Scientist: The target is a bacterial cupin type-2 domain-containing protein, possibly just one domain of it, and the binder is a 120-residue nanobody.

Target sequence: MEPVNIENLKQFSKEGFRPNIIYMGTRFKIPLICMEDGQFIPPHPSAAGIFYVVEGTAEFTIVGEVKEVGAGSIVIASHGTERGIKAKGRLVVIAFHIT

Starting nanobody: EVQLAESGGGLVEPGGSLRLSCAASGRTLSNYNRGWGRQAPGKQRELVATIYSSGRTYYVDSVKGRFTISRDNAKNTVYLQMNSLKPEDTAVYYCNAYLIVDDIALGPSWGQGTQVTVSS

Predicted starting complex, target first:
């Protein structure tokens, strides 16, 4: 698989966001999440996830607890735990969902 | 394409109640998570409530015990019952819909909004 440069995959929309999918496999998936200021994904249960904040500031909600993190941070959500993300400023997050 | 239409907003006195509706068209949304956000003047849109496709609900702390979200999949509609309204609940209320496919969130799609004003 060829190396991926995420700078070419950043995609923002004020109408709503759609992650650009870097990899979709049976064992793990890698969406690139790009959000404009104030956009959010409501808390929801999902697979185990590892989130790396590439740029901007994110407000993560994990099991009802809110944590604000900036670029360079790693956030981990265990399988089945509720997680949500809100952008504070323009946000880029790379996610690794482990199935 | 999904289209969402809110209704039921209006002017109400503190302590009053309103019921918002959000009808969807374009496709059946029974497998979607549905929800409500709100935006007060000069503020960012904030989450209010979500009802998952499973039927489970989530509420932000500021509305717990006062607001109830429900869905009627046969009518492709979600509702927000708002009780014990306070002036700080004044905002444009938007419904949303989003889908989780293979653990990846798609959307949300948002409606055009309905104004709720709680006059003190």
């Amino acid at each position: 698989m060829e190396p991926v440069n995420i700078e070419n995959l950043k995609q923002f929309s004020k109408e709503g966001f759609r992650p650009n999918i870097i990899y979709m496999g049976t064992r793990f998936k890698i969406p690139l999440i790009c959000m404009e200021d104030g956009q959010f994904i409501p808390p929801h249960p999902s697979a185990a996830g590892i989130f790396y904040v590439v740029e901007g500031t994110a407000e993560f909600t994990i099991v009802g607890e809110v944590k604000e993190v900036g670029a360079g941070s790693i956030v981990i959500a265990s399988h089945g735990t509720e997680r949500g993300i809100k952008a504070k400023g323009r946000l880029v997050v790379i996610a690794f969902h482990i199935t | 394409e999904v289209q969402l239409a809110e209704s039921g907003g209006g002017l109400v006195e503190p302590g009053g109640s309103l019921r918002l509706s959000c009808a969807a068209s374009g496709r059946t949304l029974s497998n979607y998570n549905r929800g409500w956000g709100r935006q007060a003047p000069g503020k960012q849109r904030e989450l209010v409530a979500t009802i998952y496709s499973s039927g489970r609900t989530y509420y932000v702390d500021s509305v717990k015990g006062r607001f109830t979200i429900s869905r009627d999949n046969a009518k492709n509609t979600v509702y927000l019952q708002m009780n014990s309204l306070k002036p700080e609940d004044t905002a444009v209320y938007y419904c949303n819909a989003y889908l989780i496919v293979d653990d990846i969130a798609l959307g949300p799609s948002w409606g055009q909004g309905t104004q709720v004003t709680v006059s003190s």

Where is the binding site?

Colleague: Across several target strands and loops, centred on Phe40 to Ala47, which the nanobody meets with CDR2, CDR3 and its framework. Numbering runs sequentially along each chain, without an antibody scheme. All structures and binding effects here are computed, and would need experiments to confirm them.

Scientist: The first round makes D103E and P108S in the binder's CDR3. Asp103 forms a salt bridge with target Lys29 and hydrogen bonds with Ser46, Ala47 and His97, while Pro108 only grazes the target. Which way does affinity shift?

Colleague: Downward; predicted affinity drops. No reliable bound arrangement emerges. Glutamate's extra carbon might misplace the charge, but either substitution could be responsible.

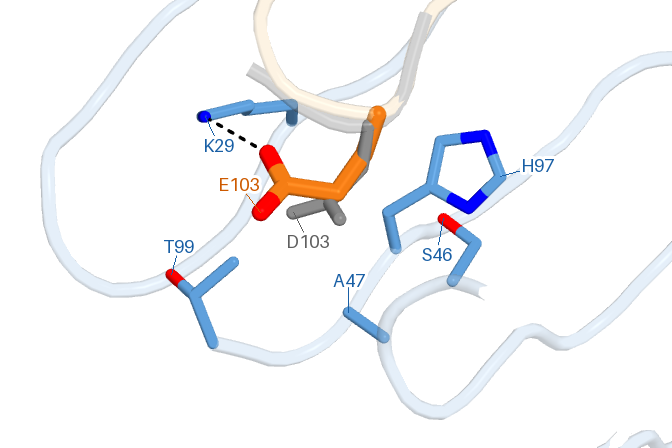
D103E near target Lys29, Ser46 and His97, with the old side chain gray, the new one orange and target residues blue. In every panel, a dashed line is a polar contact in that particular model; some don't hold up in repeat predictions, and the text doesn't count them.

Scientist: Binder Tyr58 rests on target Pro43, and binder Ile100 on target His44. Is binding impaired by Y58F with I100R?

Colleague: Yes, severely, in the prediction, and the nanobody cannot be placed with confidence. A long, charged arginine may suit that packing site poorly, though the lost tyrosine hydroxyl could also matter.

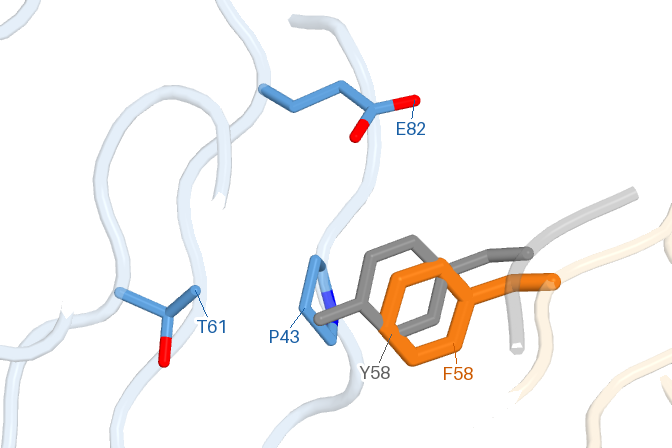
Y58F beside target Pro43, Thr61 and Glu82.

Scientist: Any binding benefit from D103I alone, replacing the aspartate that pairs with target Lys29?

Colleague: None. It's a large predicted liability, with no trustworthy pose. Isoleucine's side chain cannot hydrogen-bond, which probably suits this polar patch badly.

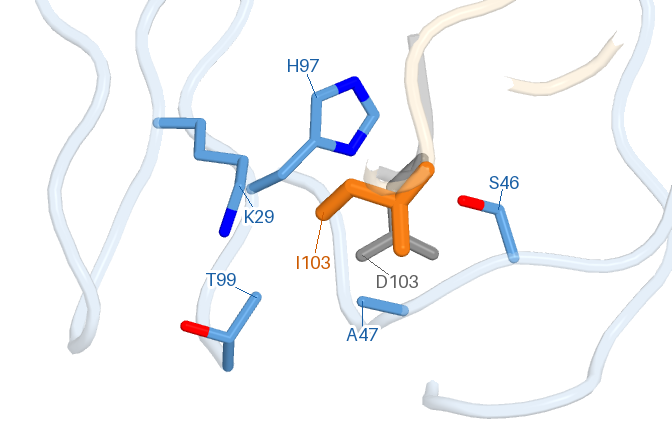
D103I among target Lys29, Ser46, Ala47 and His97.

Scientist: In CDR2, Tyr52 lies along target Pro43, His44 and Pro45, hydrogen-bonding to the Pro43 backbone. In CDR3, Gly107 brushes target Phe17. Should Y52R with G107D be considered a gain-of-binding variant?

Colleague: No, it is expected to lose binding heavily. Its placement is too uncertain to read contacts from. Losing an aromatic face against the prolines is a plausible cause, but the new aspartate may contribute.

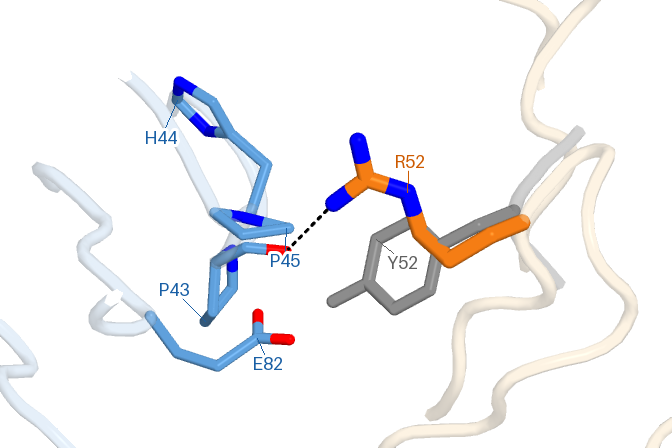
Y52R beside target Pro43, His44, Pro45 and Glu82.

Scientist: Y58H with I100L revisits the residues against target Pro43 and His44. Would swapping the baseline, still the starting design, for this variant improve our hit?

Colleague: No, it's a predicted setback. Leu100 keeps the contact with target His44, but His58 only skims Pro43, and binder Ala105 loses its packing against target Ile41. The smaller ring may cover the proline less well.

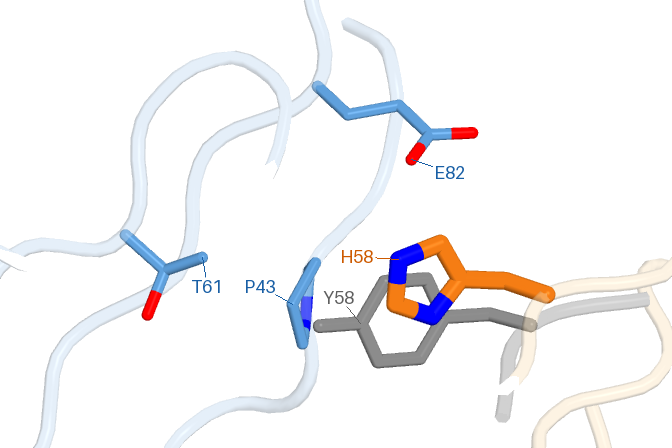
Y58H near target Pro43, Thr61 and Glu82.

Scientist: Next to Asp103 and its polar network, binder Ile104 nestles among target Pro19, Ile21, Met24 and Pro31. In which direction do D103Y and I104F move affinity?

Colleague: Downward, by the computed estimate. Tyr103 keeps a backbone hydrogen bond to target Ser46, but the salt bridge goes. Phe104 leaves target Pro19 and reaches Lys29 and His97. Two adjacent aromatics may be too bulky here.

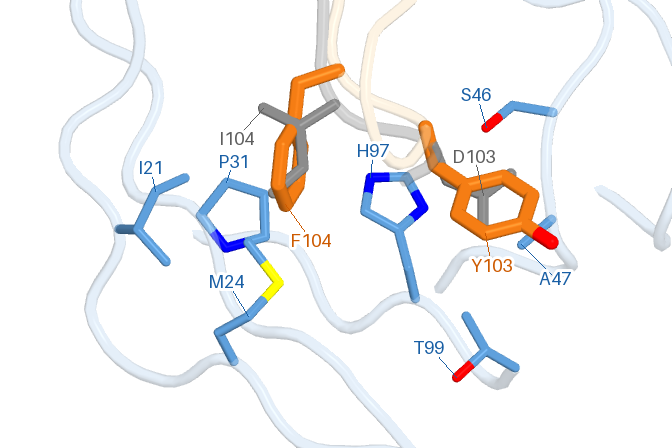
D103Y and I104F with target Ile21, Met24, Pro31, Ser46 and His97.

Scientist: Y52W changes the ring lying along target Pro43 to Pro45. Does it impair binding?

Colleague: Not at all; predicted binding is enhanced, and this becomes the baseline. Trp52 keeps the tyrosine's contacts and adds packing against target Glu82. Binder Tyr98 also gains a hydrogen bond to the target's Pro43 backbone and contact with His44. The broader ring probably covers this surface better and helps seat its neighbours.

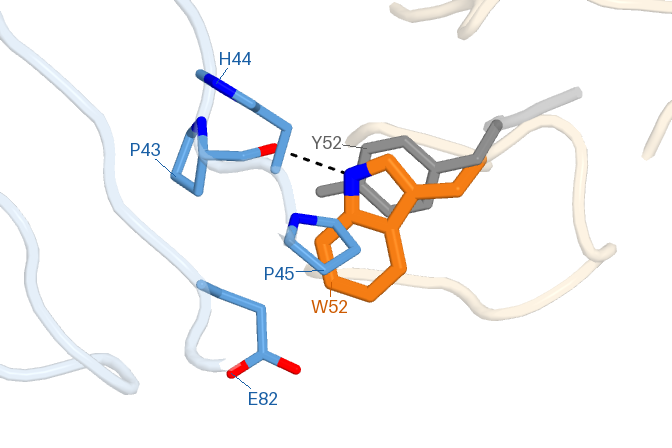
Y52W alongside target Pro43, His44, Pro45 and Glu82.

Scientist: Besides that hydrogen bond, Tyr98 leans on target Pro42 and His44, while Ala105 now makes only glancing contacts. Is Y98W with A105F a gain-of-binding variant?

Colleague: No, modelled binding falls sharply. Phe105 reaches target Phe17, Ile41, Pro42 and His44, but binder positions 98 and 52 both lose their hydrogen bonds to target Pro43. The added bulk may displace those anchors.

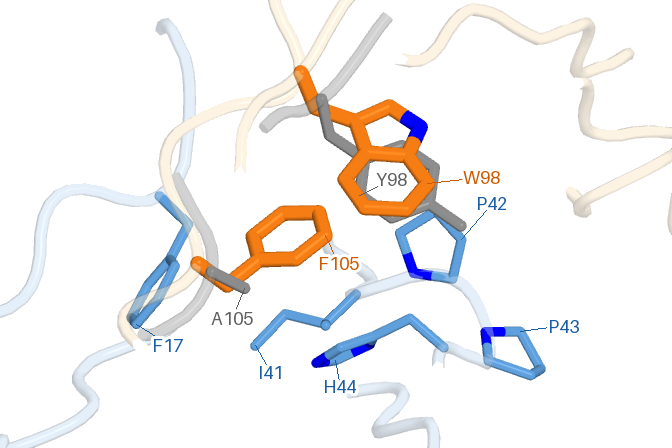
A105F and Y98W with target Phe17 and Ile41 to His44.

Scientist: In the baseline, Gly107 shares a backbone-to-backbone hydrogen bond with target Phe17. Would switching to G107V improve our hit?

Colleague: No, the prediction is a setback. That bond disappears, Val107 hardly engages the target loop, and binder Ile104 and Leu106 lose some packing. A branched side chain may restrict the backbone shape needed here.

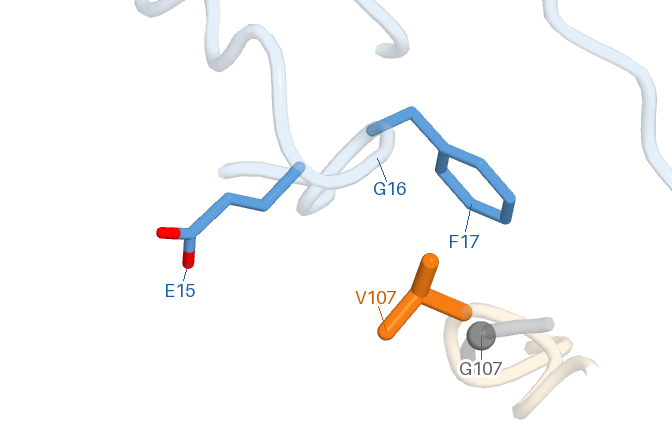
G107V beside target Glu15, Gly16 and Phe17.

Scientist: Ala105 sits lightly against target Phe17, Pro19, Ile41 and His44. Which way does A105L send affinity?

Colleague: Downward; it is expected to drop. Leu105 presses against target Phe17, Ile41 and His44, but binder Gly107 loses its hydrogen bond and Leu106 its contact with target Pro19. Filling this space seems to disturb the neighbouring loop residues.

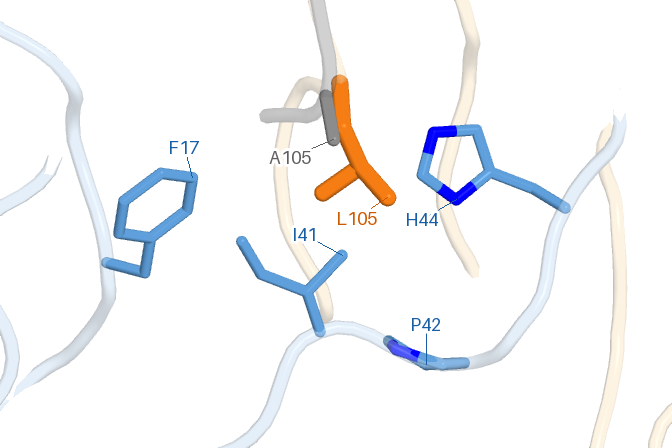
A105L among target Phe17, Ile41, Pro42 and His44.

Scientist: Asp103 still pairs with target Lys29, and Gly107 bonds to target Phe17. Is binding impaired by D103T with G107S?

Colleague: Not at all; it's predicted to strengthen, and both join the baseline. Thr103 gives up the salt bridge but packs against and hydrogen-bonds to target His97. Ser107 lies against target Gly16 and Phe17, bonding to the latter's backbone. Small hydroxyl-bearing side chains may suit both sites, though their contributions can't be separated.

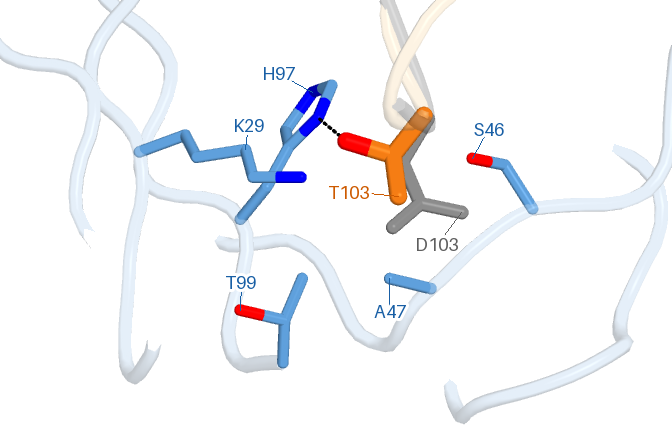
D103T near target Lys29, Ser46, Ala47 and His97.

Scientist: Ile104 now touches target Pro19 and Pro31. Any benefit from I104V?

Colleague: No predicted benefit, no harm, so isoleucine stays. Val104 keeps both contacts and adds target Ile21, suggesting that a slightly smaller branched group still covers this hydrophobic patch.

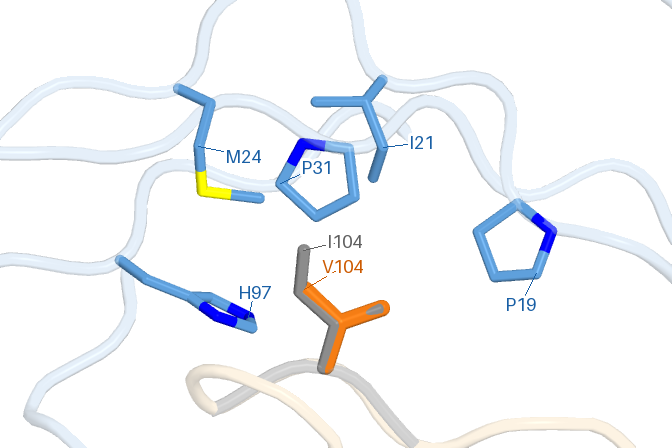
I104V among target Pro19, Ile21, Met24 and Pro31.

Scientist: Tyr98 still bonds to the target's Pro43 backbone, and Ala105 now rests on target His44. Does Y98L with A105L count as a gain of binding?

Colleague: No, it's a large predicted loss. Leu98 lacks the hydrogen bond and scarcely reaches the surface, although Leu105 adds target Ile33 and Ile41. Again, extra packing at 105 apparently fails to compensate for what is lost.

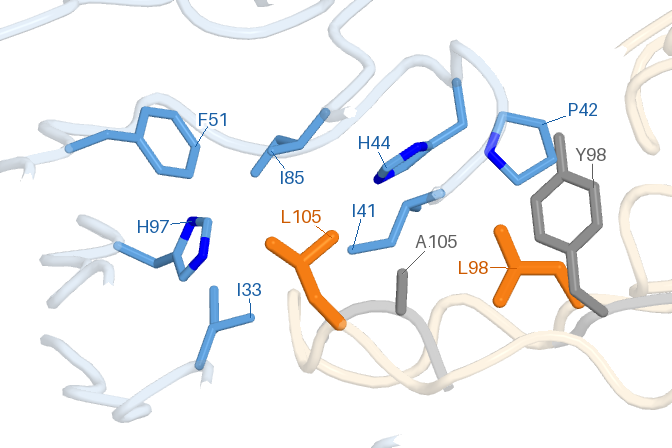
A105L and Y98L with target Ile33, Ile41, Pro42 and His44.

Scientist: I104A trims the side chain against target Pro19 and Pro31 to a methyl. Would that improve on the baseline?

Colleague: No, it's a major computed setback, with no dependable model of the complex. Since valine is tolerated, alanine probably falls below the size this patch needs.

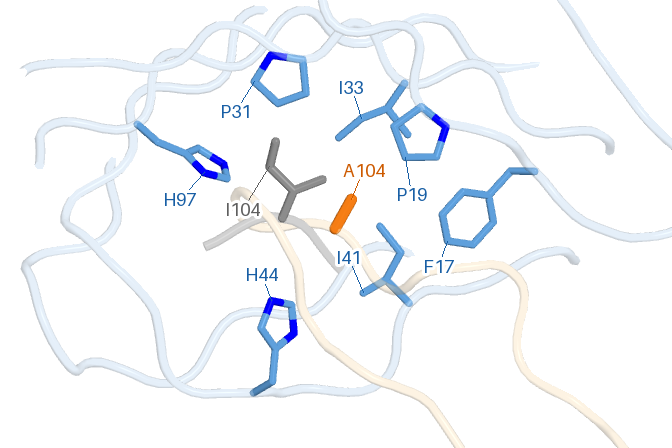
I104A laid onto the earlier design's pose, near target Pro19, Pro31 and Ile33.

Scientist: Asn33 in CDR1 grazes target His44, and Leu106 in CDR3 grazes target Phe17. Where do N33H and L106N take affinity?

Colleague: Upward; predicted affinity rises, and both enter the baseline. His33 remains peripheral, while Asn106 settles against target Arg18, and binder Tyr98 and Ala105 pick up target Ile41. A polar amide may be a better neighbour for arginine, but neither substitution is tested alone.

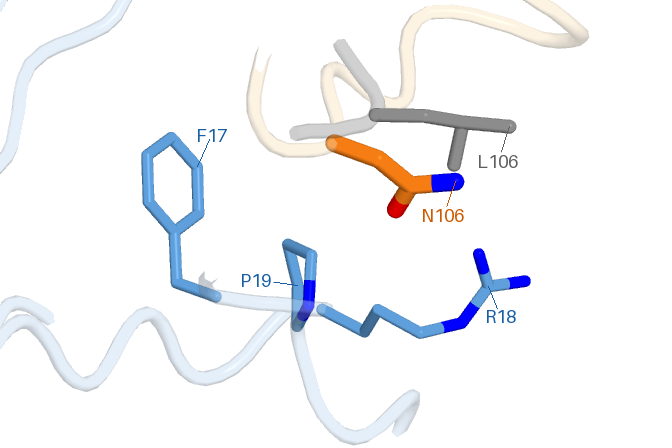
L106N beside target Phe17, Arg18 and Pro19.

Scientist: Trp52 covers target Pro43 to Pro45 and Glu82, while Tyr58 spans target Pro43, Thr61 and Gly64. Is binding impaired by W52Y with Y58M?

Colleague: Yes, predicted binding is greatly impaired. Tyr52 gains a hydrogen bond to target Glu82 but leaves His44, and Met58 retains only target Pro43. Framework Leu47 also loses target Phe40 and Pro42. Less aromatic surface in CDR2 may loosen this whole side.

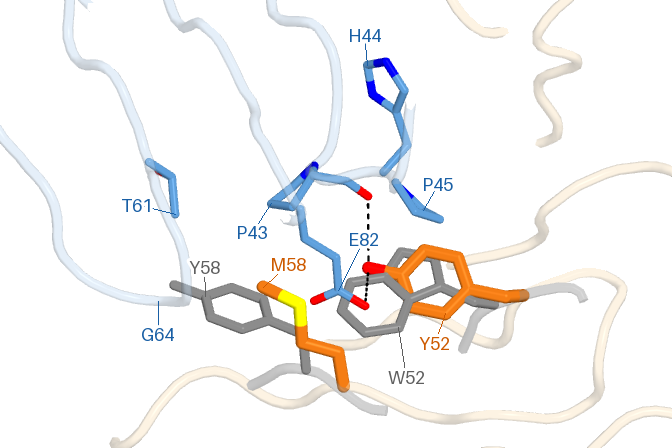
W52Y and Y58M with target Pro43 to Pro45, Thr61, Gly64 and Glu82.

Scientist: Any benefit from Y58P with N106A, replacing the ring on target Pro43 and the amide against target Arg18?

Colleague: None. The pair is a severe predicted liability, and how it sits is unresolved. Proline may distort the CDR2 backbone as well as removing the ring, and alanine may fall short of the arginine.

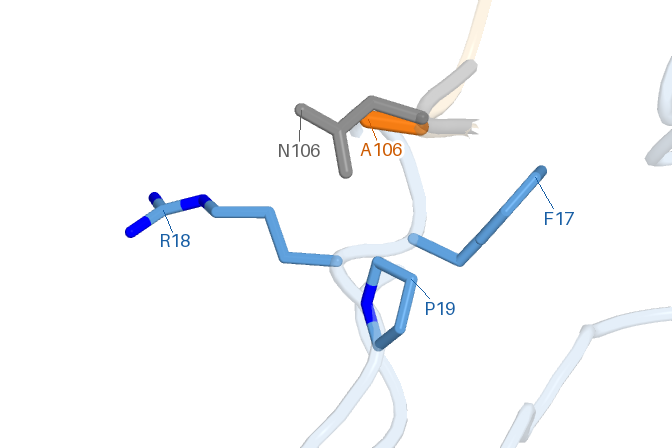
N106A near target Phe17, Arg18 and Pro19.

Scientist: Which design comes out best overall?

Colleague: The one carrying N33H, Y52W, D103T, L106N and G107S. It is predicted to bind far better than the start, with a confidently modelled interface.

Its sequence: EVQLAESGGGLVEPGGSLRLSCAASGRTLSNYHRGWGRQAPGKQRELVATIWSSGRTYYVDSVKGRFTISRDNAKNTVYLQMNSLKPEDTAVYYCNAYLIVDTIANSPSWGQGTQVTVSS

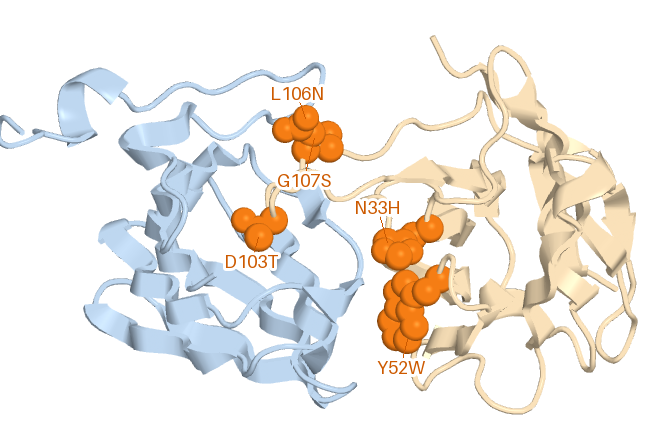
The final complex, with the target pale blue, the binder pale orange and side chains that differ from the start as orange spheres.

Scientist: So what does this target want from a binder?

Colleague: The predictions favor aromatics around target Pro42 to Pro45: binder Trp52, Tyr58 and Tyr98, with 52 and 98 hydrogen-bonding to the target's Pro43 backbone and Ile100 against its His44. Framework Leu47 and Trp110 cover target Phe40, and binder Gln44, Arg45 and Arg56 add polar contacts, though none of these five is varied.

Along CDR3, they favor a small polar residue at 103, isoleucine or valine at 104, and alanine at 105. Thr103 with Ser107, and Asn106 with CDR1's His33, are supported only as pairs. They disfavor isoleucine at 103, alanine at 104, bulk at 105, valine at 107, and variants that strip the aromatic rings. Extra packing appears to be a poor trade when it costs hydrogen bonds to the target's backbone.